The binder covers a surface of the Pseudomonas thiaminase-2/PQQC domain-containing protein that is part helix and part loop. Two helical stretches mix aspartates with hydrophobic side chains, and beside them runs a loop near the target's C-terminus.

Target sequence: MPSKAFIKGFRHELANRAFAFLAVGRMAERLDGDARGLFWKTYLDLEVFNGPRYEAAARRWGLGVTPGIASRLKAWAVSSVPKACHGLLLKVVYRETLKYLEWLKDLRRQGPADARAFLDYMVHQEEVQIEMMRIALSGRYSEITGSADDFFLKYNGRVLLFNDGEPCTFD

The starting design, an antibody Fv: VH: EVQLVESGAEVKKPGSSVKVSCKASGYSLRSDLNHWVRQAPGQGLEWMGGIVVREDKTYYAQKFQGRVTITADESTSTAYMELSSLRSEDTAVYYCAREFYRYYRLQVVWGQGTTVTVSS VL: QSALTQPASVSGSLGQSVTISCTGTSSDIGSGYRVSWYQQHPGKAPNLMIYESTRASGVSNRFSGSKSGNTASLTISGLQAEDEADYYCSSYTSANHLVFGGGTKLTVL

This is the structural model for those sequences.
């Protein structure tokens, strides 16, 4: 059983994934056909890829993955920023994601040993987000999918990332 | 839409080699995994190996280690599988398949298959 | 010498349901490696139908997948004549290594 501190931190990470999925989904719709939209579409692909892997972890530790009202309101607010402010939004998101990565690395250190593969995944998916943001901020949108594709290839063969091998049951 | 077109059917003598090509159309070759899978007449699917083109990394099933060489040319979006020291048991349909994650789903696209007949 | 075990054949009547099993080991399915299901009609290339419990693009909701322990299952409900085909499961065993089951011939009566 993981520590209470780890479970509290991981519940926050689950809420953040739920927020990201909603916000990124709406941004991808709003910027469909826009060159900047490639970033948000790729980010959405990443969050959909994260879904089953995070769900397996949540189920292992008895946690829910359904977004709460606060996450839904935050996602709506962030994804309602005018298109003209996209550059500023992306700069803010990048800076906040850099801080969040350091917090996630600390959360990983608190995690149980049998979950090390998942915790490394958790940090790696955030690092991919940061690389995509860096590429987008430089205006090199055509290069964004490369980091995501490499990440998907690394993990596409395995859904359950725990040492004791209990398989996920899917309905 | 991605399509994979394989090279044409081949008739080979025992002891020779065959090289099958697999060209992607409507899609540039990337950090996806290209698989080679064969199917002998009346038999099941048998994985031979694969290549990650951007990283030039190859993977071989133990059964084919030493006889199969998988390569690719990113500039033409074409993967190749060469099988050496052919014997009659190598008579099969050879498929290429590409897997990649896009549009919120795993995509696996198959070529039409290349029939290789090994006979004297 | 398939690493994954499937029944050689299964049958069902039009409109009924059928389940095809795929049993592996603790080194593949049992370790949470991705399981996929392919349909192959005679003379055609295989098509991806299911991976884990997710339907591939364009696949009817009559197809569903599940996994428990070392066993994955493909369930086809509301059987139709075009469902008559060979079905193969596959699983990864390590990064980018793949194995197939021996295949199951589905006959629709």
């Amino acid at each position: 059983m993981p520590s209470k501190a780890f479970i509290k931190g991981f519940r926050h990470e689950l809420a953040n994934r739920a927020f990201a999925f909603l916000a990124v989904g709406r941004m991808a719709e709003r910027l469909d056909g826009d060159a900047r939209g490639l970033f948000w579409k790729t980010y959405l692909d990443l969050e959909v890829f994260n879904g089953p892997r995070y769900e397996a972890a949540a189920r292992r530790w008895g946690l829910g993955v359904t977004p709460g009202i606060a996450s839904r309101l935050k996602a709506w607010a962030v994804s309602s920023v005018p298109k003209a402010c996209h550059g500023l939004l992306l700069k803010v998101v990048y800076r906040e994601t850099l801080k969040y990565l350091e917090w996630l690395k600390d959360l990983r250190r608190q995690g149980p040993a049998d979950a090390r593969a998942f915790l490394d995944y958790m940090v790696h998916q955030e690092e991919v987000q940061i690389e995509m943001m860096r590429i987008a901020l430089s205006g090199r949108y055509s290069e964004i999918t490369g980091s995501a594709d490499d990440f998907f290839l690394k993990y596409n063969g395995r859904v359950l990332l725990f040492n004791d091998g209990e398989p996920c049951t899917f309905d | 839409e991605v399509q994979l077109v394989e090279s044409g059917a081949e008739v080979k003598k025992p002891g020779s080699s065959v090289k099958v090509s697999c060209k992607a159309s409507g899609y540039s070759l990337r950090s996806d995994l290209n698989h080679w899978v064969r199917q002998a007449p009346g038999q099941g699917l048998e994985w031979m190996g694969g290549i990650v083109v951007r990283e030039d990394k190859t993977y071989y099933a133990q059964k084919f280690q030493g006889r199969v060489t998988i390569t690719a040319d990113e500039s033409t979006s074409t993967a190749y599988m060469e099988l050496s020291s052919l014997r009659s048991e190598d008579t099969a349909v050879y498929y290429c398949a590409r897997e990649f994650y896009r549009y919120y789903r795993l995509q696996v696209v198959w070529g039409q298959g290349t029939t290789v007949t090994v006979s004297s | 010498q398939s690493a994954l075990t499937q029944p050689a054949s299964v049958s069902g009547s039009l409109g009924q349901s059928v389940t095809i099993s795929c049993t592996g080991t603790s080194s593949d399915i049992g370790s949470g490696y991705r399981v996929s299901w392919y349909q192959q009609h005679p003379g055609k290339a295989p098509n991806l139908m299911i991976y884990e419990s997710t339907r591939a693009s364009g696949v009817s909701n009559r197809f569903s997948g599940s996994k428990s322990g070392n066993t994955a299952s493909l369930t086809i409900s509301g059987l139709q004549a075009e469902d008559e085909a060979d079905y193969y499961c596959s699983s990864y065993t390590s990064a980018n290594h793949l194995v197939f089951g021996g295949g199951t011939k589905l006959t629709v009566l």

Residues are numbered sequentially along each chain, with binder positions marked VH or VL. All structures and binding effects here are predicted by computation, and none is measured in a laboratory.

At the start, VH covers the helices around target D45, F49, D149 and D150, while VL follows the target loop from N156 to L160 and reaches F170. Each trial modifies the best design so far, called the incumbent.

## Trial 1: VH position 106

VH L106->Q comes out ahead in the prediction and becomes the incumbent. The leucine, in CDR-H3, has no lasting contact with the target, and the glutamine only grazes target N156. The pose shifts, however, and VH Y101 now rests against target D45 and hydrogen-bonds to the backbone of D45 and F49. The benefit may therefore be indirect, through a better-seated CDR-H3.

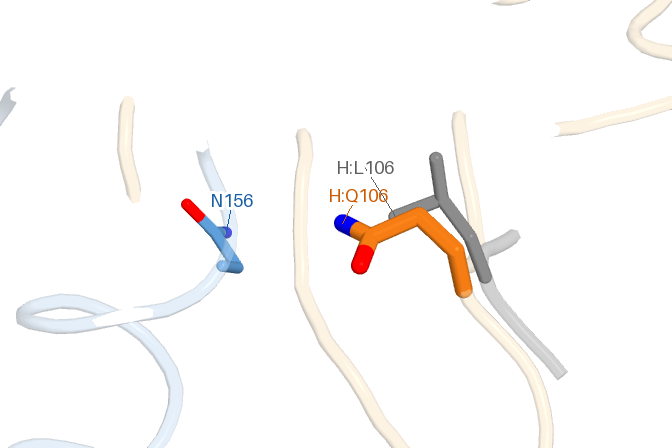
VH L106->Q beside target N156, with the old side chain in gray, the new one in orange and the target in blue. In every panel, a dashed line is a polar contact in that particular model; the text goes by what most predictions agree on, which may be fewer bonds.

## Trial 2: VH position 102

With VH R102->H, the design falls far behind. The arginine lies against target T145 and forms a salt bridge with D149, whereas the variant cannot be placed reliably on the target. Histidine is shorter and mostly neutral, so it probably cannot replace that charge pairing.

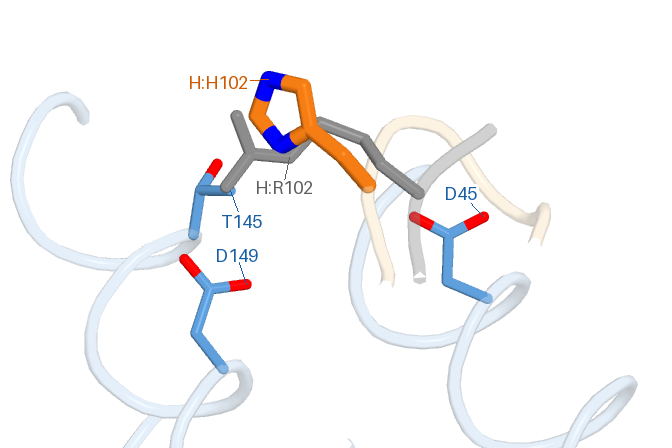
VH R102->H overlaid on the incumbent's pose, with target D45, T145 and D149.

## Trial 3: VL position 34

VL R34->Q finishes about level, so the incumbent stays. In CDR-L1, glutamine loses the arginine's hydrogen bond to the target N156 backbone but keeps the backbone pairing with G157. As the pose shifts, VH Q106 and VL Y92 gain hydrogen bonds to target N156, VH E99 loses its own, and other CDR-H3 contacts slip. These changes plausibly cancel.

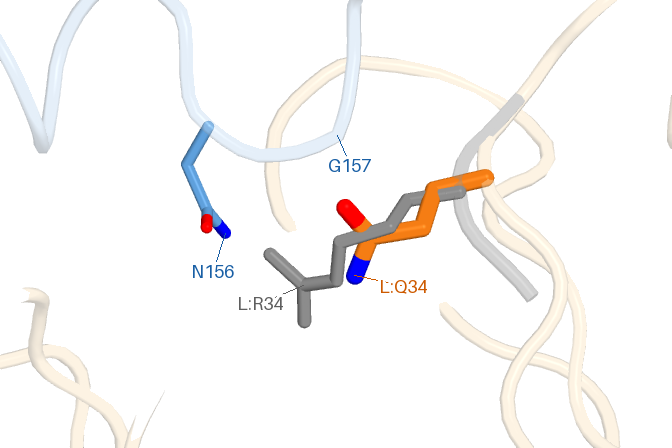
VL R34->Q with target N156 and G157.

## Trial 4: VL position 33

The prediction puts VL Y33->D far behind. The tyrosine sits against target R158 and C168, and with aspartate no dependable pose emerges. An acid might seem a natural partner for arginine, but the broad ring surface appears to matter more here.

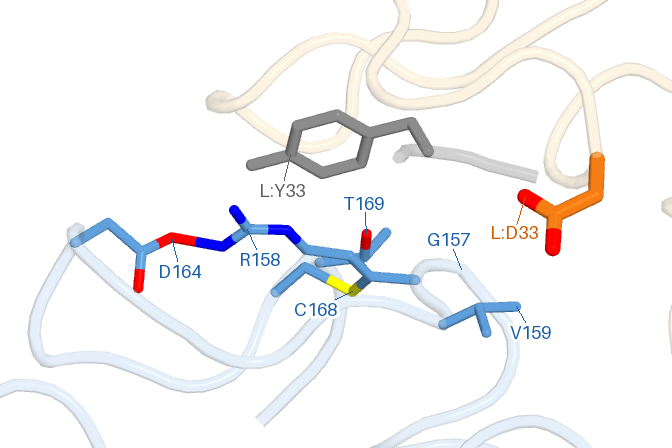
VL Y33->D overlaid on the incumbent's pose, with target residues including R158 and C168.

## Trial 5: VH position 55

VH E55->Y comes out behind. This CDR-H2 position trades contact with target D171 for a hydrogen bond to D150 and packing against L153, which looks attractive locally. Yet despite some gains elsewhere, VH S31 loses its hydrogen bond to target D150, and VH Y101 loses those to the target backbone at D45 and F49. Accommodating the ring seems to cost more than it returns.

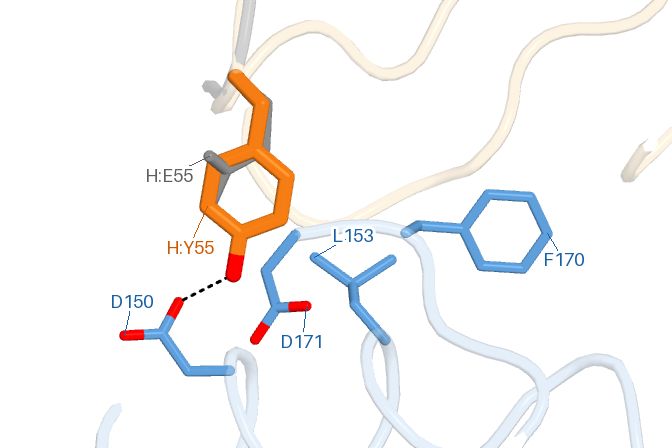
VH E55->Y with target D150, L153, F170 and D171, the incumbent overlaid on the variant's pose.

## Trial 6: VL position 34

VL R34->D lands far behind the incumbent. The aspartate keeps the backbone pairing with target G157, loses the bond to N156 and hydrogen-bonds to the backbone of V159 and L160, with the binder in a different pose. Since neutral glutamine is tolerated, the likely trouble is the short, negatively charged side chain favoring another arrangement.

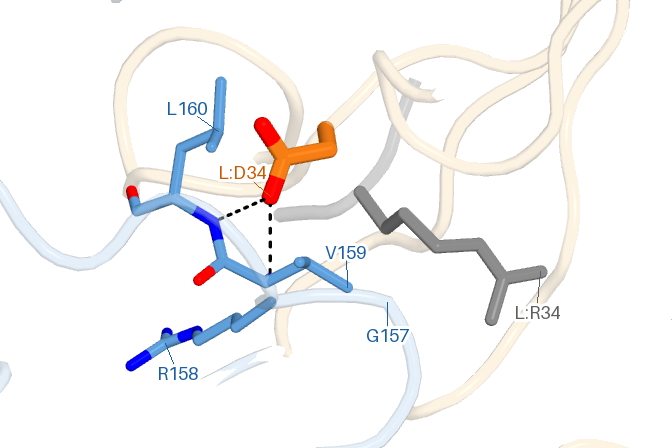
VL R34->D with target G157 through L160, the incumbent overlaid on the variant's pose.

## Trial 7: VL position 32

VL G32->F trails by a wide margin in the prediction. The glycine pairs backbone to backbone with target V159, and the variant has no trustworthy pose. Such a close approach may leave no room for a ring, or may need a backbone shape that glycine adopts most easily.

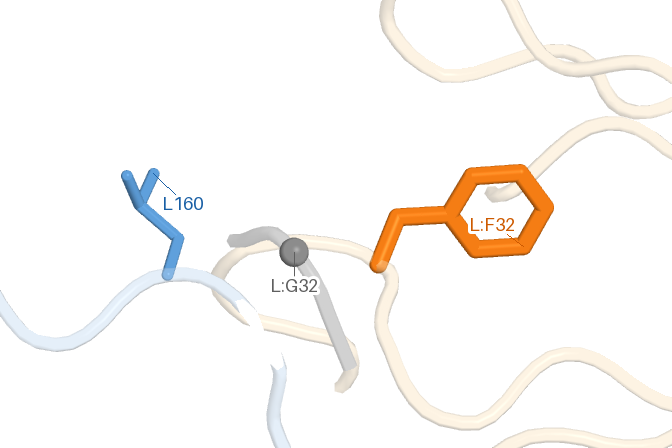
VL G32->F overlaid on the incumbent's pose, with target L160.

## Trial 8: VH positions 54, 59 and 103

Together, VH R54->L + Y59->F + Y103->L come out far behind. In the incumbent, VH R54 forms a salt bridge with target D150, VH Y59 touches target F170, and the VH Y103 backbone hydrogen-bonds to target D45. The variant has no reliable placement. Losing the salt bridge is a reasonable suspect, but the three effects cannot be separated.

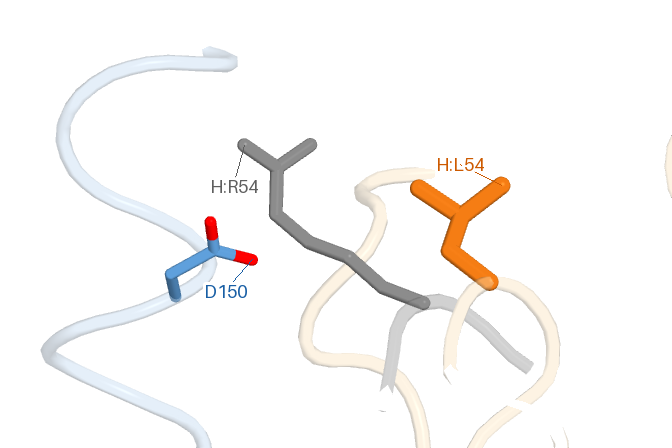
VH R54->L overlaid on the incumbent's pose, with target D150.

## Trial 9: VL position 31

VL S31->E leaves the design far behind. The serine hydrogen-bonds to target R158 through its backbone, which glutamate could do in principle, yet the variant's pose is too uncertain to read. The added bulk or charge may disturb how CDR-L1 meets the target loop.

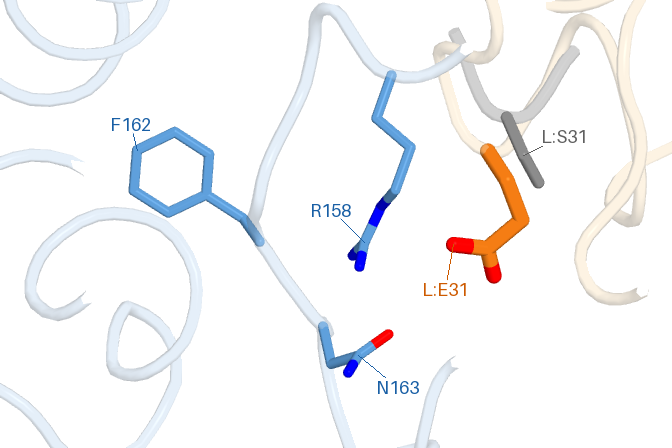
VL S31->E with target R158, F162 and N163.

## Trial 10: VL position 34

VL R34->F moves ahead in the prediction, joining VH Q106 in the new incumbent. The arginine's hydrogen bonds to target N156 and G157 give way to a ring lying against G157. In the shifted pose, VL Y51 gains a hydrogen bond to that glycine's backbone, while VL E52 loses contact with target V159. Glycine leaves its backbone exposed, which may suit a flat aromatic face.

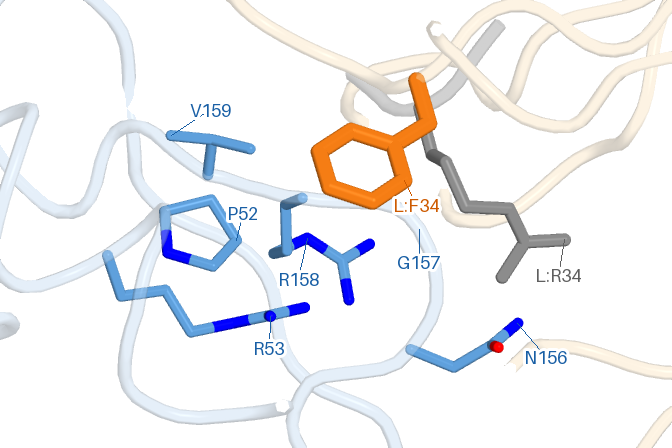
VL R34->F with target P52, R53 and N156 through V159.

## Trial 11: VL position 92

Against this incumbent, VL Y92->V comes out far behind. The CDR-L3 tyrosine also rests on target G157, and with valine the binder finds no convincing position. A short, branched side chain probably cannot span the same gap.

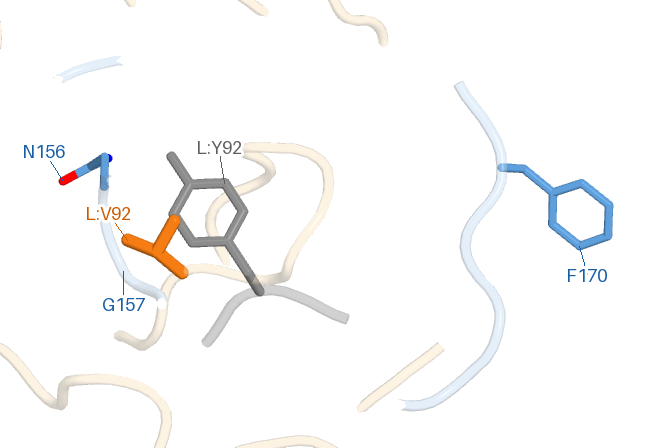
VL Y92->V with target N156, G157 and F170.

## Trial 12: VH positions 59, 101 and 103

The prediction places VH Y59->N + Y101->H + Y103->N far behind. VH H101 still touches target F49 and F152 and hydrogen-bonds to D45, but lacks the tyrosine's bond to the F49 backbone. VH N103 only brushes target D45, where the tyrosine leans on K41, and VH N59 gains contact with target F170 as the pose shifts. Reduced aromatic surface could explain the loss, though no single substitution can be blamed.

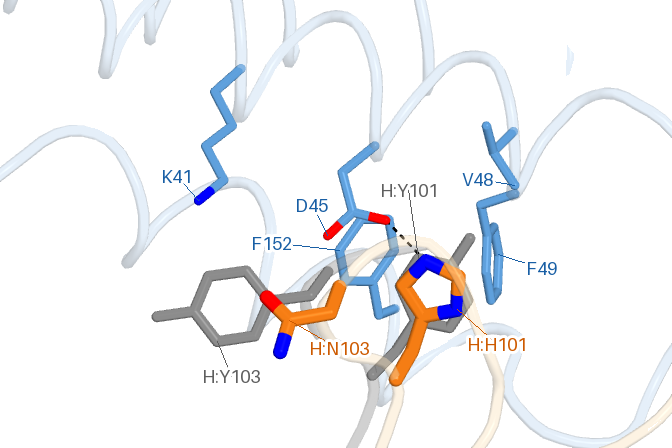
VH Y101->H + Y103->N with target K41, D45, V48, F49 and F152.

## Trial 13: VH position 33, VL positions 34 and 92

VH L33->Y + VL F34->Y + VL Y92->W also falls far behind. VH Y33 keeps little of the leucine's contact with target L153, VL Y34 meets target V159 instead of G157, and VL W92 stays on target G157. Every replacement is larger, so crowding is possible, but the contacts do not clearly explain so large a drop.

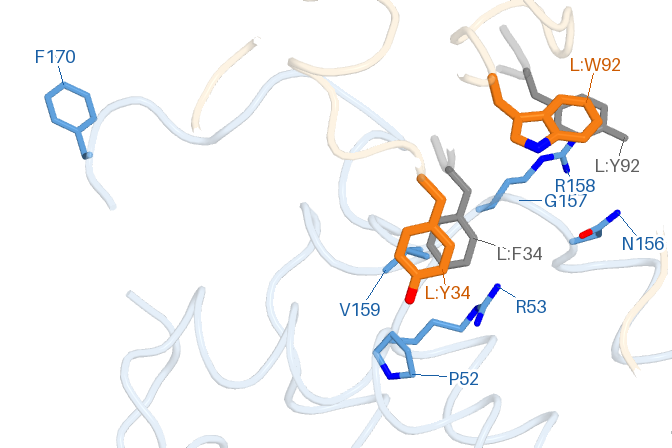
VL F34->Y + Y92->W with target residues including G157, V159 and F170.

## Trial 14: VH position 27, VL positions 94 and 95

VH Y27->K + VL S94->I + VL A95->M roughly ties with the incumbent and is not kept. Neither VL position holds a steady target contact before or after, and the new lysine only skims target D149. The pose shifts, giving VH Y59 a hydrogen bond to target R158 and taking VL F34 off target G157. The substituted positions seem too peripheral to matter much.

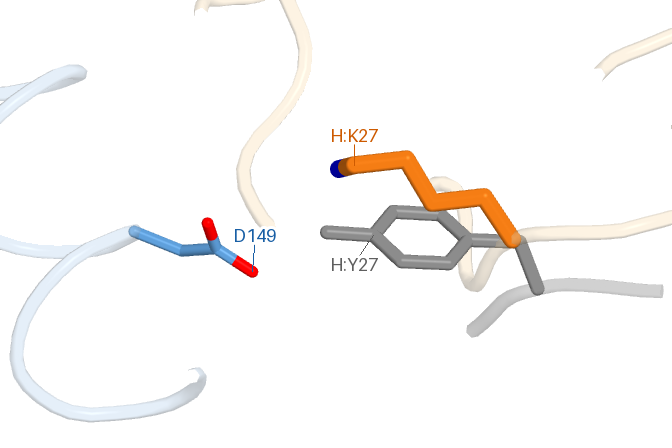
VH Y27->K with target D149.

## Trial 15: VH position 104, VL positions 31 and 34

VH Y104->T + VL S31->G + VL F34->R comes out far ahead in the prediction and becomes the incumbent. VH T104 no longer packs against target D45, but keeps its backbone hydrogen bond to it and still touches L44 and V48. VL G31, like the serine it replaces, makes only glancing contact. VL R34 recovers its hydrogen bonds to target N156 and G157. In the shifted pose, VL G32 gains a backbone pairing with target L160 and VL E52 returns to target V159, while VL Y51 loses its bond to target G157.

Arginine at VL 34 ranks behind phenylalanine in trial 10, so its return alone is unlikely to explain the gain. One or both of the smaller residues may let the loops settle more closely, but neither is tested alone.

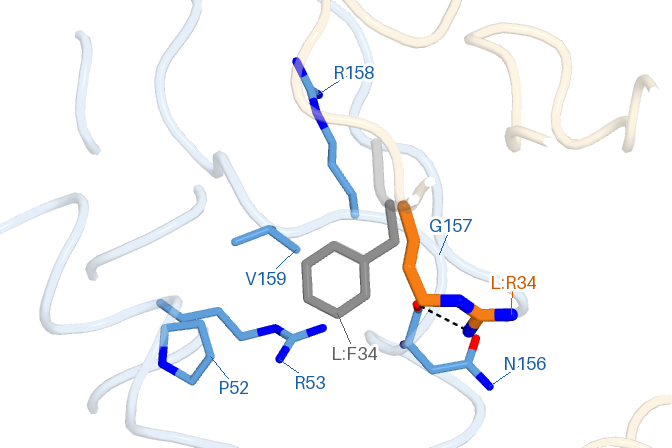
VL F34->R with target P52, R53 and N156 through V159.

## The resulting design and what the target asks for

The trial 15 design is the best overall, far ahead of the start and with a confidently predicted interface. Its net substitutions are VH Y104->T + VH L106->Q + VL S31->G.

Final sequence: VH: EVQLVESGAEVKKPGSSVKVSCKASGYSLRSDLNHWVRQAPGQGLEWMGGIVVREDKTYYAQKFQGRVTITADESTSTAYMELSSLRSEDTAVYYCAREFYRYTRQQVVWGQGTTVTVSS VL: QSALTQPASVSGSLGQSVTISCTGTSSDIGGGYRVSWYQQHPGKAPNLMIYESTRASGVSNRFSGSKSGNTASLTISGLQAEDEADYYCSSYTSANHLVFGGGTKLTVL

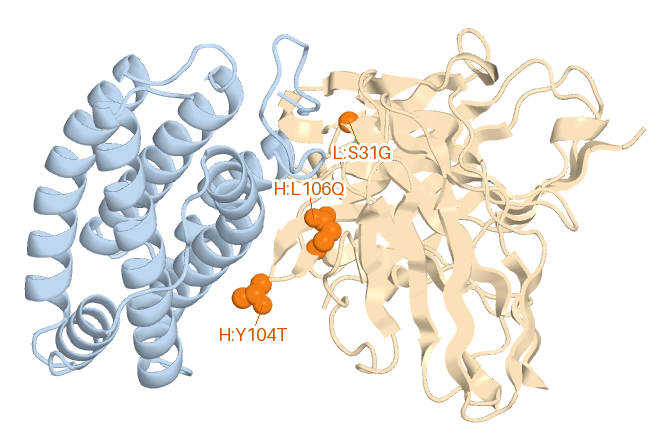
The final complex, with the target in pale blue, the binder in pale orange and side chains that differ from the start as orange spheres.

On the helices, the predictions favor positive charge facing the target's aspartates: VH R102 at D149 and, on less direct evidence, VH R54 at D150. An aromatic VH Y101 covers target F49 and F152, while threonine suffices at VH 104 against target L44 and V48. Glutamine is preferred to leucine at VH 106, despite little direct contact.

Along the target loop, they favor close backbone pairing, with small residues at VL 31 and 32 and tyrosines at VL 33 and 92. VL 34 accepts arginine, glutamine or phenylalanine against target G157. The changes to avoid are acids at VL 31, 33 or 34, bulk at VL 32, valine at VL 92, histidine at VH 102 and tyrosine at VH 55.